# Side-chain preferences at a thioesterase–minibinder interface

A phenylalanine in a loop of the target, a thioesterase from Alphaproteobacteria, meets both a helix and a loop of a 90-residue minibinder. From there the site extends across a target helix to the edge of a β-strand, which pairs with the binder's second strand. All structures and outcomes here are computed, with effects judged by comparing modelled interfaces rather than by measurement.

Target sequence: MTRHPPGKRADYRWFHTITTRWMDNDVFAHVNNVNYFSYFDTAVTLYEMTEQVVGLLEGPVHCVVAEVACRYHASLAFPDVVHVGIRVASIGRSSVRYEIGVFRNDEDVASAEGHFVHVFVERGAQKPVRIPDDARAKLERIAATGDLLKDQ

Starting binder: EPSVTLRIELPNKREAYEFLVGFFLGMNQLETELGRDGEFTLAQTAAPDGTVGITIELPKEIYDLMVAKKAAGNPFMDFLDYDIEVEVHN

Computed backbone of the complex, before any changes:
Amino acid sequence: MTRHPPGKRADYRWFHTITTRWMDNDVFAHVNNVNYFSYFDTAVTLYEMTEQVVGLLEGPVHCVVAEVACRYHASLAFPDVVHVGIRVASIGRSSVRYEIGVFRNDEDVASAEGHFVHVFVERGAQKPVRIPDDARAKLERIAATGDLLKDQ
Amino acid sequence: EPSVTLRIELPNKREAYEFLVGFFLGMNQLETELGRDGEFTLAQTAAPDGTVGITIELPKEIYDLMVAKKAAGNPFMDFLDYDIEVEVHN
Repeated sequence: MTRHPPGKRADYRWFHTITTRWMDNDVFAHVNNVNYFSYFDTAVTLYEMTEQVVGLLEGPVHCVVAEVACRYHASLAFPDVVHVGIRVASIGRSSVRYEIGVFRNDEDVASAEGHFVHVFVERGAQKPVRIPDDARAKLERIAATGDLLKDQ
Repeated sequence: EPSVTLRIELPNKREAYEFLVGFFLGMNQLETELGRDGEFTLAQTAAPDGTVGITIELPKEIYDLMVAKKAAGNPFMDFLDYDIEVEVHN
């Protein structure tokens, strides 16, 4: 298995803070890692709402989750505070790939890292559609530094 | 480093959630006993029909410990009762 060093807070472009709950812990006194996908979904959804990338409840286009993945480095436990950092790694015709870092308390090194893929779909038919130009421009604002985005 | 890839398809998000809770409980038990955090990767994909695919990659040593604990009757390894496709990487 290839090891990847944990990322840093400076690698990410937009942050949201989530507090853990006692109920998040399992019998081994750690947050069950299934909750990490909830953290990812919350951070990405809030970014898209706050920056008006898509209308959450209205408009002709919305997003659906096609893929979520996580690499785990260290455990979380109540009462840890969870800082979720996101950036856009790539933007395709109808999809966007977010990269996500999970930071425990004041730690600068990620406890977990992953990615989250949204597909822009027609709200009624759920058919993939091209990302609207204004949405694409907003997503580009939190792109990783350099030439990581593909314009083809 | 030797690793193992686990693949499973589940009919819906609820079944996928139950599988994941079980897997993470097993992993947390091992991390507690070993006194260290384990590194592994997990990906979940959703098909339009609601079917959920899960792929996990973890060190072979950890997988072998899970199997041994299951054989010894450990209930936190019951996720191994699912129909999991296992691929070993050397």

Each variant edits the best binder so far, called the incumbent, and its edits are carried forward only if it takes that place.

## The binder helix and its surroundings

The first variant changes tyrosine 17 to tryptophan and leucine 25 to threonine in the first helix, where the tyrosine touches target Val34 and the leucine target Asp26 and Phe28. Predicted affinity is about the same. The tryptophan stays on Val34, while the threonine trades Asp26 for a hydrogen bond to target Asn32, perhaps an even exchange.

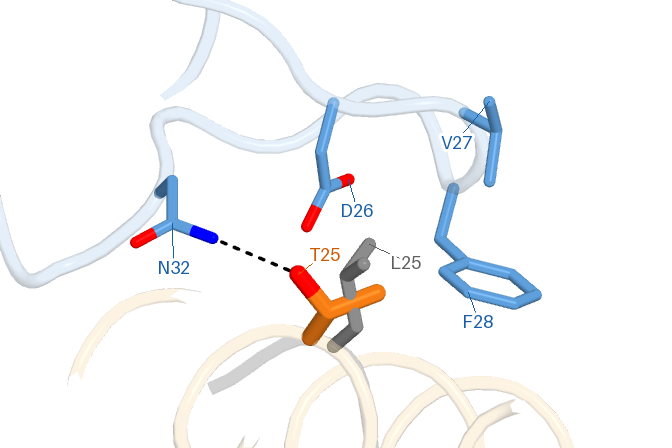
Leucine 25 to threonine near target Asp26, Phe28 and Asn32, with the old side chain gray, the new one orange and target residues blue. Here and below, any dashes link polar atoms that lie close in one sampled model; some don't hold up in repeat predictions, and the text doesn't count them.

Leucine 25 to alanine shortens the same side chain, alongside alanine 46 to serine, at a strand position whose backbone pairs with target Ala66. Predicted binding hardly changes. The pairing survives and binder Ala25 only grazes the target, suggesting that the leucine's packing is dispensable.

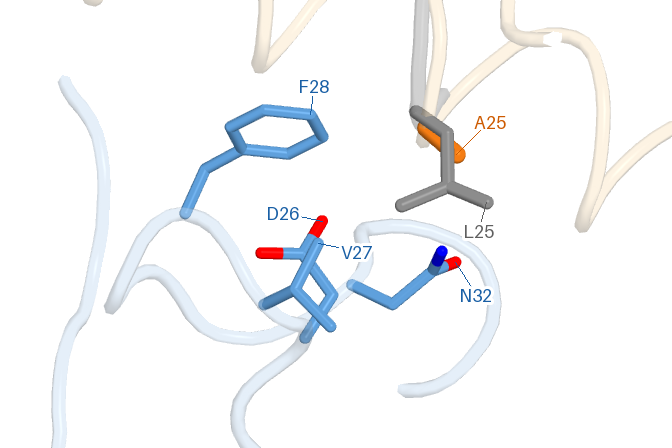
Leucine 25 to alanine beside target Asp26, Phe28 and Asn32.

Glutamate 1 to alanine alters the terminus, backbone-bonded to target Met1, and phenylalanine 40 to leucine alters a strand residue that pairs with and leans on target Tyr72. Together they leave predicted affinity level. Those contacts persist, which may explain the tolerance.

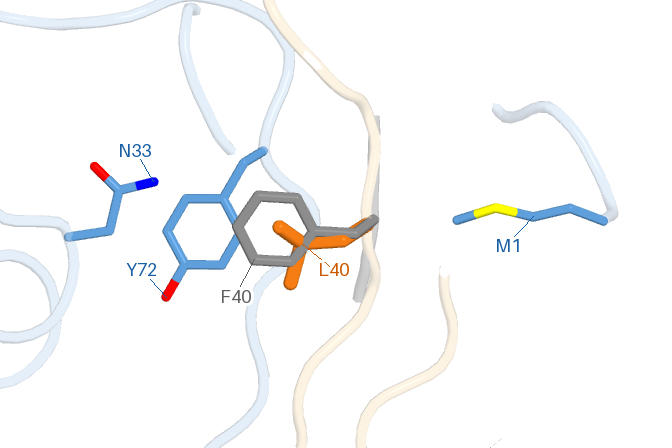
Phenylalanine 40 to leucine with target Met1, Asn33 and Tyr72.

Back in the helix, valine 21 to methionine accompanies asparagine 28 to arginine. The valine scarcely reaches target Asn32 and Val34; the asparagine hydrogen-bonds to target Asp26 and touches Phe28. Predicted binding is similar, so the starting design remains the incumbent. The methionine now contacts both neighbours, and the arginine forms a salt bridge with Asp26 and hydrogen bonds to target Val31 and Asn33. The contacts do not explain the lack of gain.

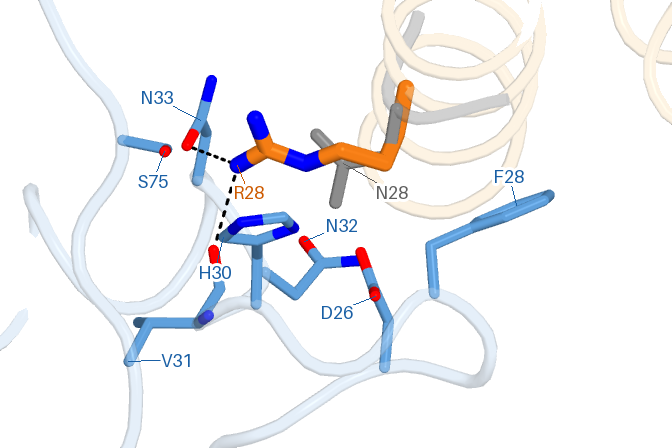
Asparagine 28 to arginine among target Asp26, Phe28, His30, Val31 and Asn33.

## The middle of the paired strand

Leucine 42 to valine edits a residue that rests against target Phe37 and pairs with the backbone of Cys70. Predicted affinity is much higher, and this variant becomes the incumbent. The valine keeps both contacts and adds target Tyr72, while binder Phe24 now reaches target Phe37. A compact, β-branched residue suits a strand and probably lets these rings settle closer.

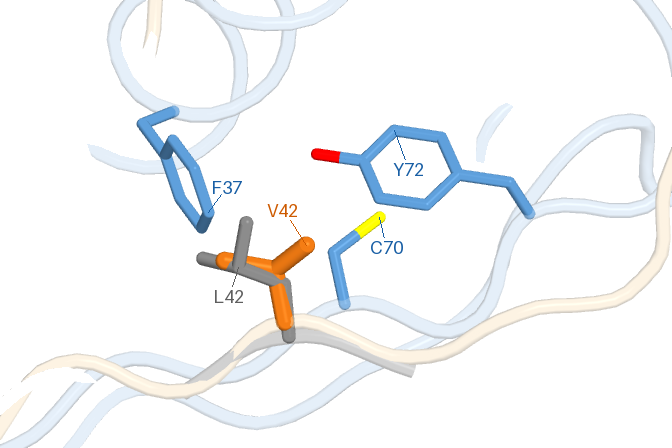
Leucine 42 to valine with target Phe37, Cys70 and Tyr72.

Valine 42 to lysine then replaces the side chain lying against target Phe37 and Tyr72. This is predicted to weaken binding greatly. No reliable bound arrangement emerges, so contacts cannot be read, but burying a long, charged side chain among aromatic rings is likely costly.

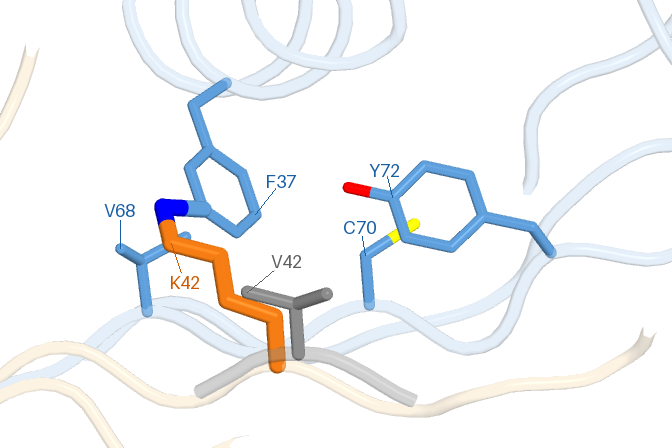
Valine 42 to lysine near target Phe37, Val68, Cys70 and Tyr72.

## The target loops and the start of the strand

Asparagine 28 to lysine is combined with aspartate 37 to lysine. The asparagine bonds to target Asp26; the aspartate, in a binder loop, touches target Ala74 and hydrogen-bonds to Ser75. Predicted binding is weaker. Binder Lys28 leaves Asp26 and bonds to Ser75, which binder Lys37 hardly reaches. Lost hydrogen bonds or added positive charge could be responsible, and neither edit is isolated.

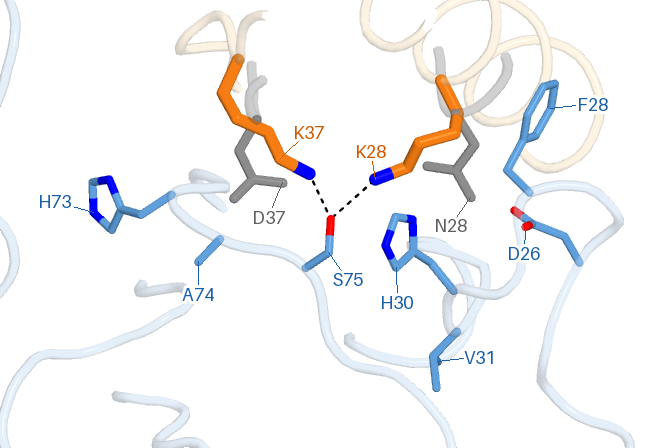
Asparagine 28 to lysine and aspartate 37 to lysine with target Asp26, Phe28, His30, Ala74 and Ser75.

Phenylalanine 76 to asparagine changes a loop residue lying on target Val27 and Phe28. Predicted affinity holds steady. The asparagine retains only Phe28, so the Val27 contact seems to contribute little.

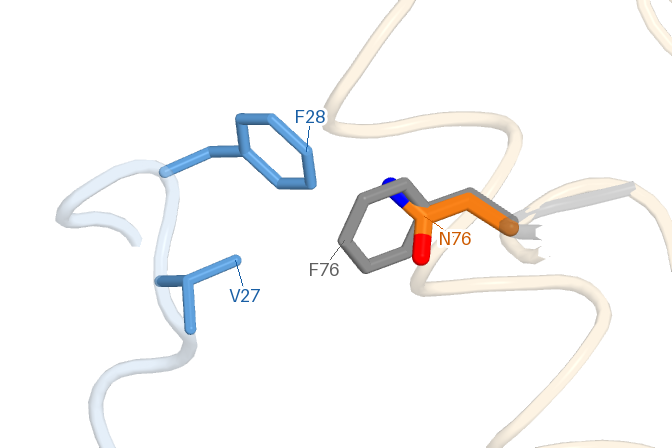
Phenylalanine 76 to asparagine beside target Val27 and Phe28.

Phenylalanine 40 to valine and phenylalanine 76 to leucine replace the ring on target Tyr72 and the ring on target Val27 and Phe28. There is little change in predicted binding. The valine keeps only its backbone bond and the leucine only Phe28, implying that neither ring is essential.

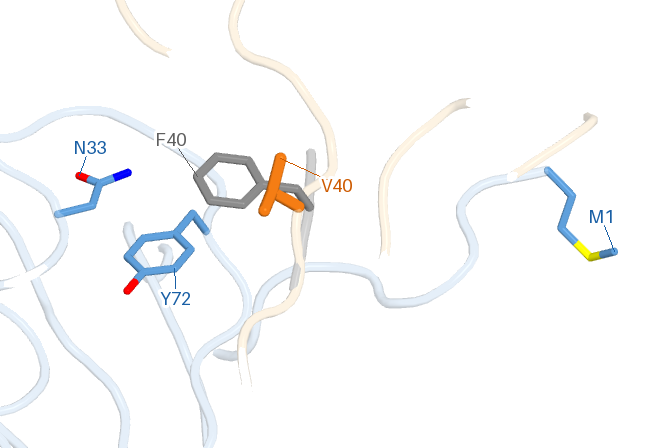
Phenylalanine 40 to valine with target Met1, Asn33 and Tyr72.

Asparagine 28 to serine and phenylalanine 40 to tyrosine revisit the helix residue on target Asp26 and Phe28 and the strand residue on target Tyr72. Predicted binding is much stronger, and both edits enter the incumbent. The serine hydrogen-bonds to target Asp26 and His30, while the tyrosine keeps Tyr72 and adds a hydrogen bond to target Asn33. Well-placed hydroxyls plausibly account for the gain, although the share of each edit is unknown.

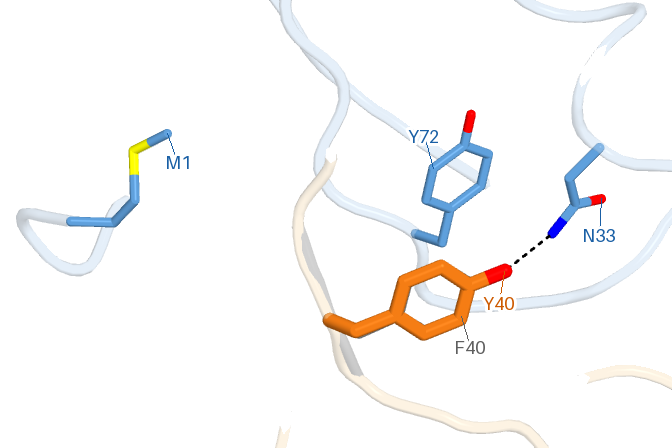
Phenylalanine 40 to tyrosine with target Met1, Asn33 and Tyr72.

Aspartate 37 to isoleucine replaces the partner of target Ala74 and Ser75, and alanine 46 to valine enlarges the residue paired with target Ala66. Predicted affinity is essentially unchanged. The valine adds no contact and the isoleucine makes no lasting one, but binder Glu31 picks up Ser75, possibly compensating.

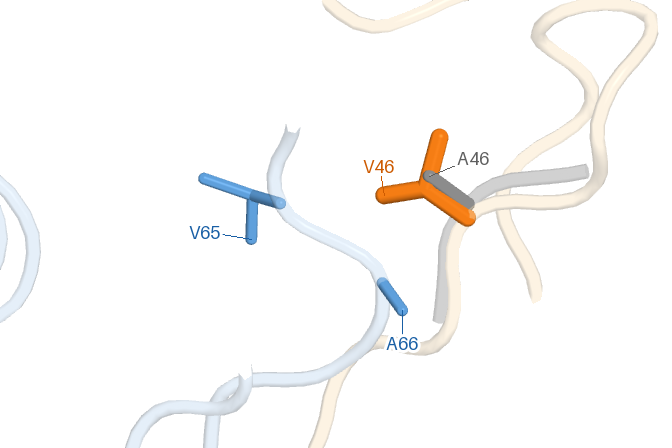
Alanine 46 to valine beside target Val65 and Ala66.

## The helix–strand junction and the strand edge

Phenylalanine 24 to leucine is paired with glutamine 44 to isoleucine. From the helix, the phenylalanine contacts target Asn33, Val34, Phe37 and Tyr72; from the strand, the glutamine pairs with and touches target Val68. Predicted affinity is far lower. The leucine loses both aromatic partners, although the isoleucine and binder Leu20 reach Phe37. The missing ring is the likelier cause, but the isoleucine may contribute.

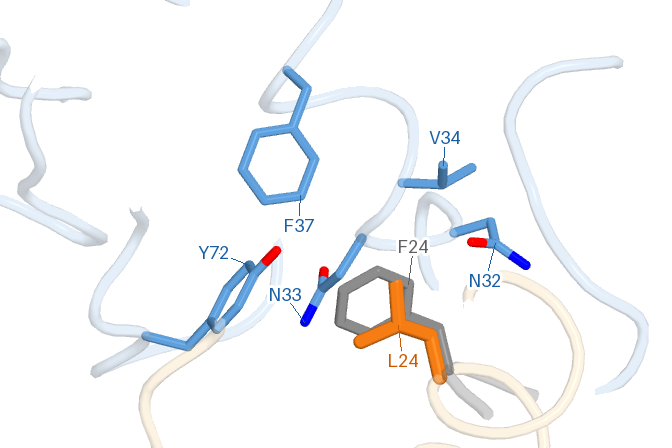
Phenylalanine 24 to leucine among target Asn33, Val34, Phe37 and Tyr72.

Glutamine 44 to methionine and alanine 46 to tryptophan alter the partners of target Val68 and Ala66. Predicted binding stays comparable. The methionine adds target Phe37 and the tryptophan covers target Val65, Glu67 and Val68, so extra packing here is apparently not enough.

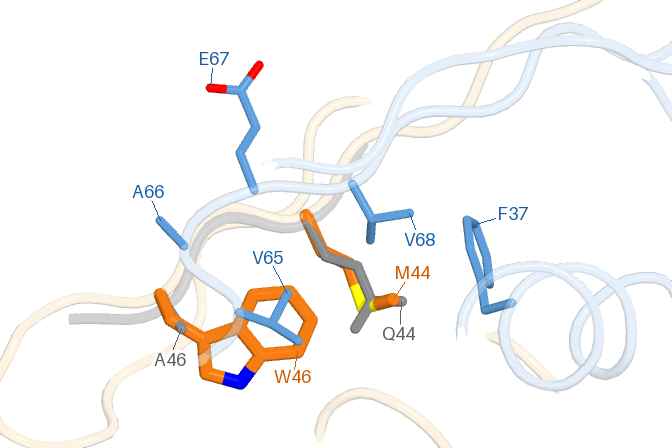
Glutamine 44 to methionine and alanine 46 to tryptophan with target Phe37 and Val65 through Val68.

Alanine 43 to arginine lengthens a strand residue touching target Ala69. The edit is neutral for predicted affinity. The arginine also reaches target Glu67 but forms no salt bridge, which may limit its value.

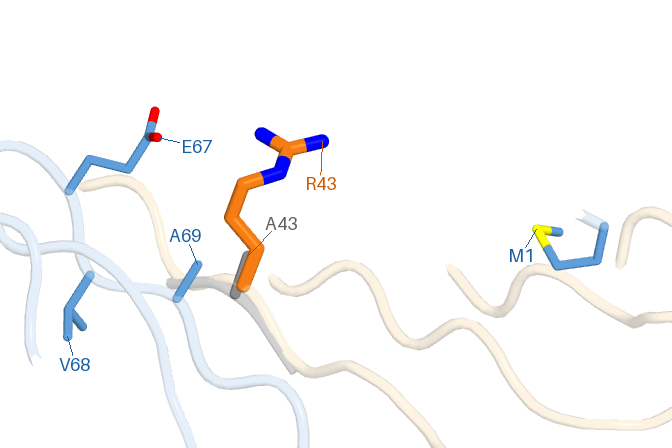
Alanine 43 to arginine near target Glu67, Val68 and Ala69.

Threonine 41 to tyrosine and alanine 46 to phenylalanine change the strand residues that touch target Arg71 and pair with target Ala66, respectively. The combination is predicted to strengthen binding and becomes the incumbent. The tyrosine spans target Ala69 and Arg71, and the phenylalanine lies along target Val65 through Val68. Because tryptophan covered similar ground without benefit, the gain may come from the tyrosine, a better fit of phenylalanine, or both.

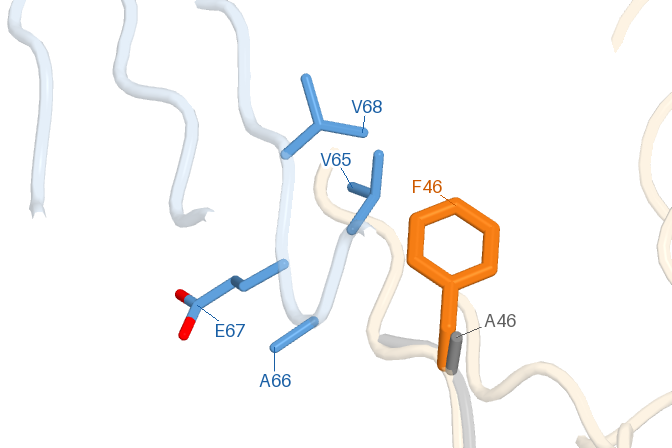
Alanine 46 to phenylalanine along target Val65, Ala66, Glu67 and Val68.

In the loop preceding the strand, aspartate 37 to glutamate extends the side chain on target Ala74 and Ser75. Predicted affinity is much as before, and the incumbent stands. The glutamate reproduces those contacts, suggesting that either acid fits; new contacts from binder Glu1 and Glu39 to target Arg3 bring no evident net benefit.

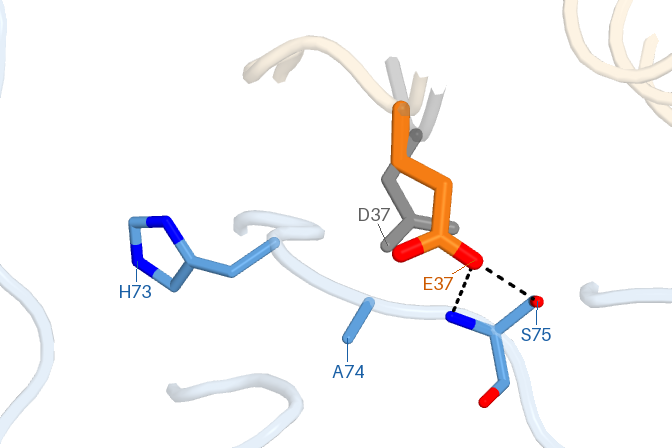
Aspartate 37 to glutamate beside target His73, Ala74 and Ser75.

## The interface as a whole

The best design carries Ser28, Tyr40, Tyr41, Val42 and Phe46, and its predicted binding is far stronger than that of the starting design.

Final binder: EPSVTLRIELPNKREAYEFLVGFFLGMSQLETELGRDGEYYVAQTFAPDGTVGITIELPKEIYDLMVAKKAAGNPFMDFLDYDIEVEVHN

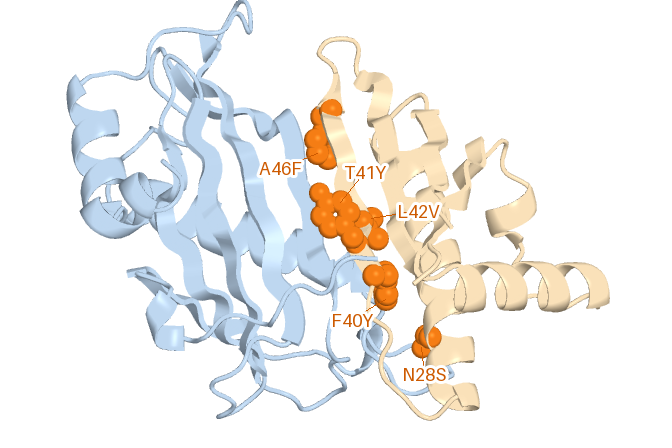
The whole final complex, with the target pale blue, the binder pale orange and side chains that differ from the start as orange spheres.

The predictions favor a binder strand paired with the target backbone from Ala66 to Tyr72, beside a close-fitting hydrophobic cluster around target Phe37 and Tyr72. Valine at binder position 42 is the only gain traced to a single edit, and phenylalanine at 24 appears to complete the cluster. They also favor two pairs of binder residues: serine 28 with tyrosine 40, hydrogen-bonding to target Asp26, His30 and Asn33, and tyrosine 41 with phenylalanine 46, covering the target strand.

Binder positions 17, 21, 25, 43 and 76 tolerate the replacements tried, and extra contacts alone do not ensure higher predicted affinity. The predictions disfavor lysine at 42, lysines at 28 and 37 together, and leucine at 24 combined with isoleucine at 44.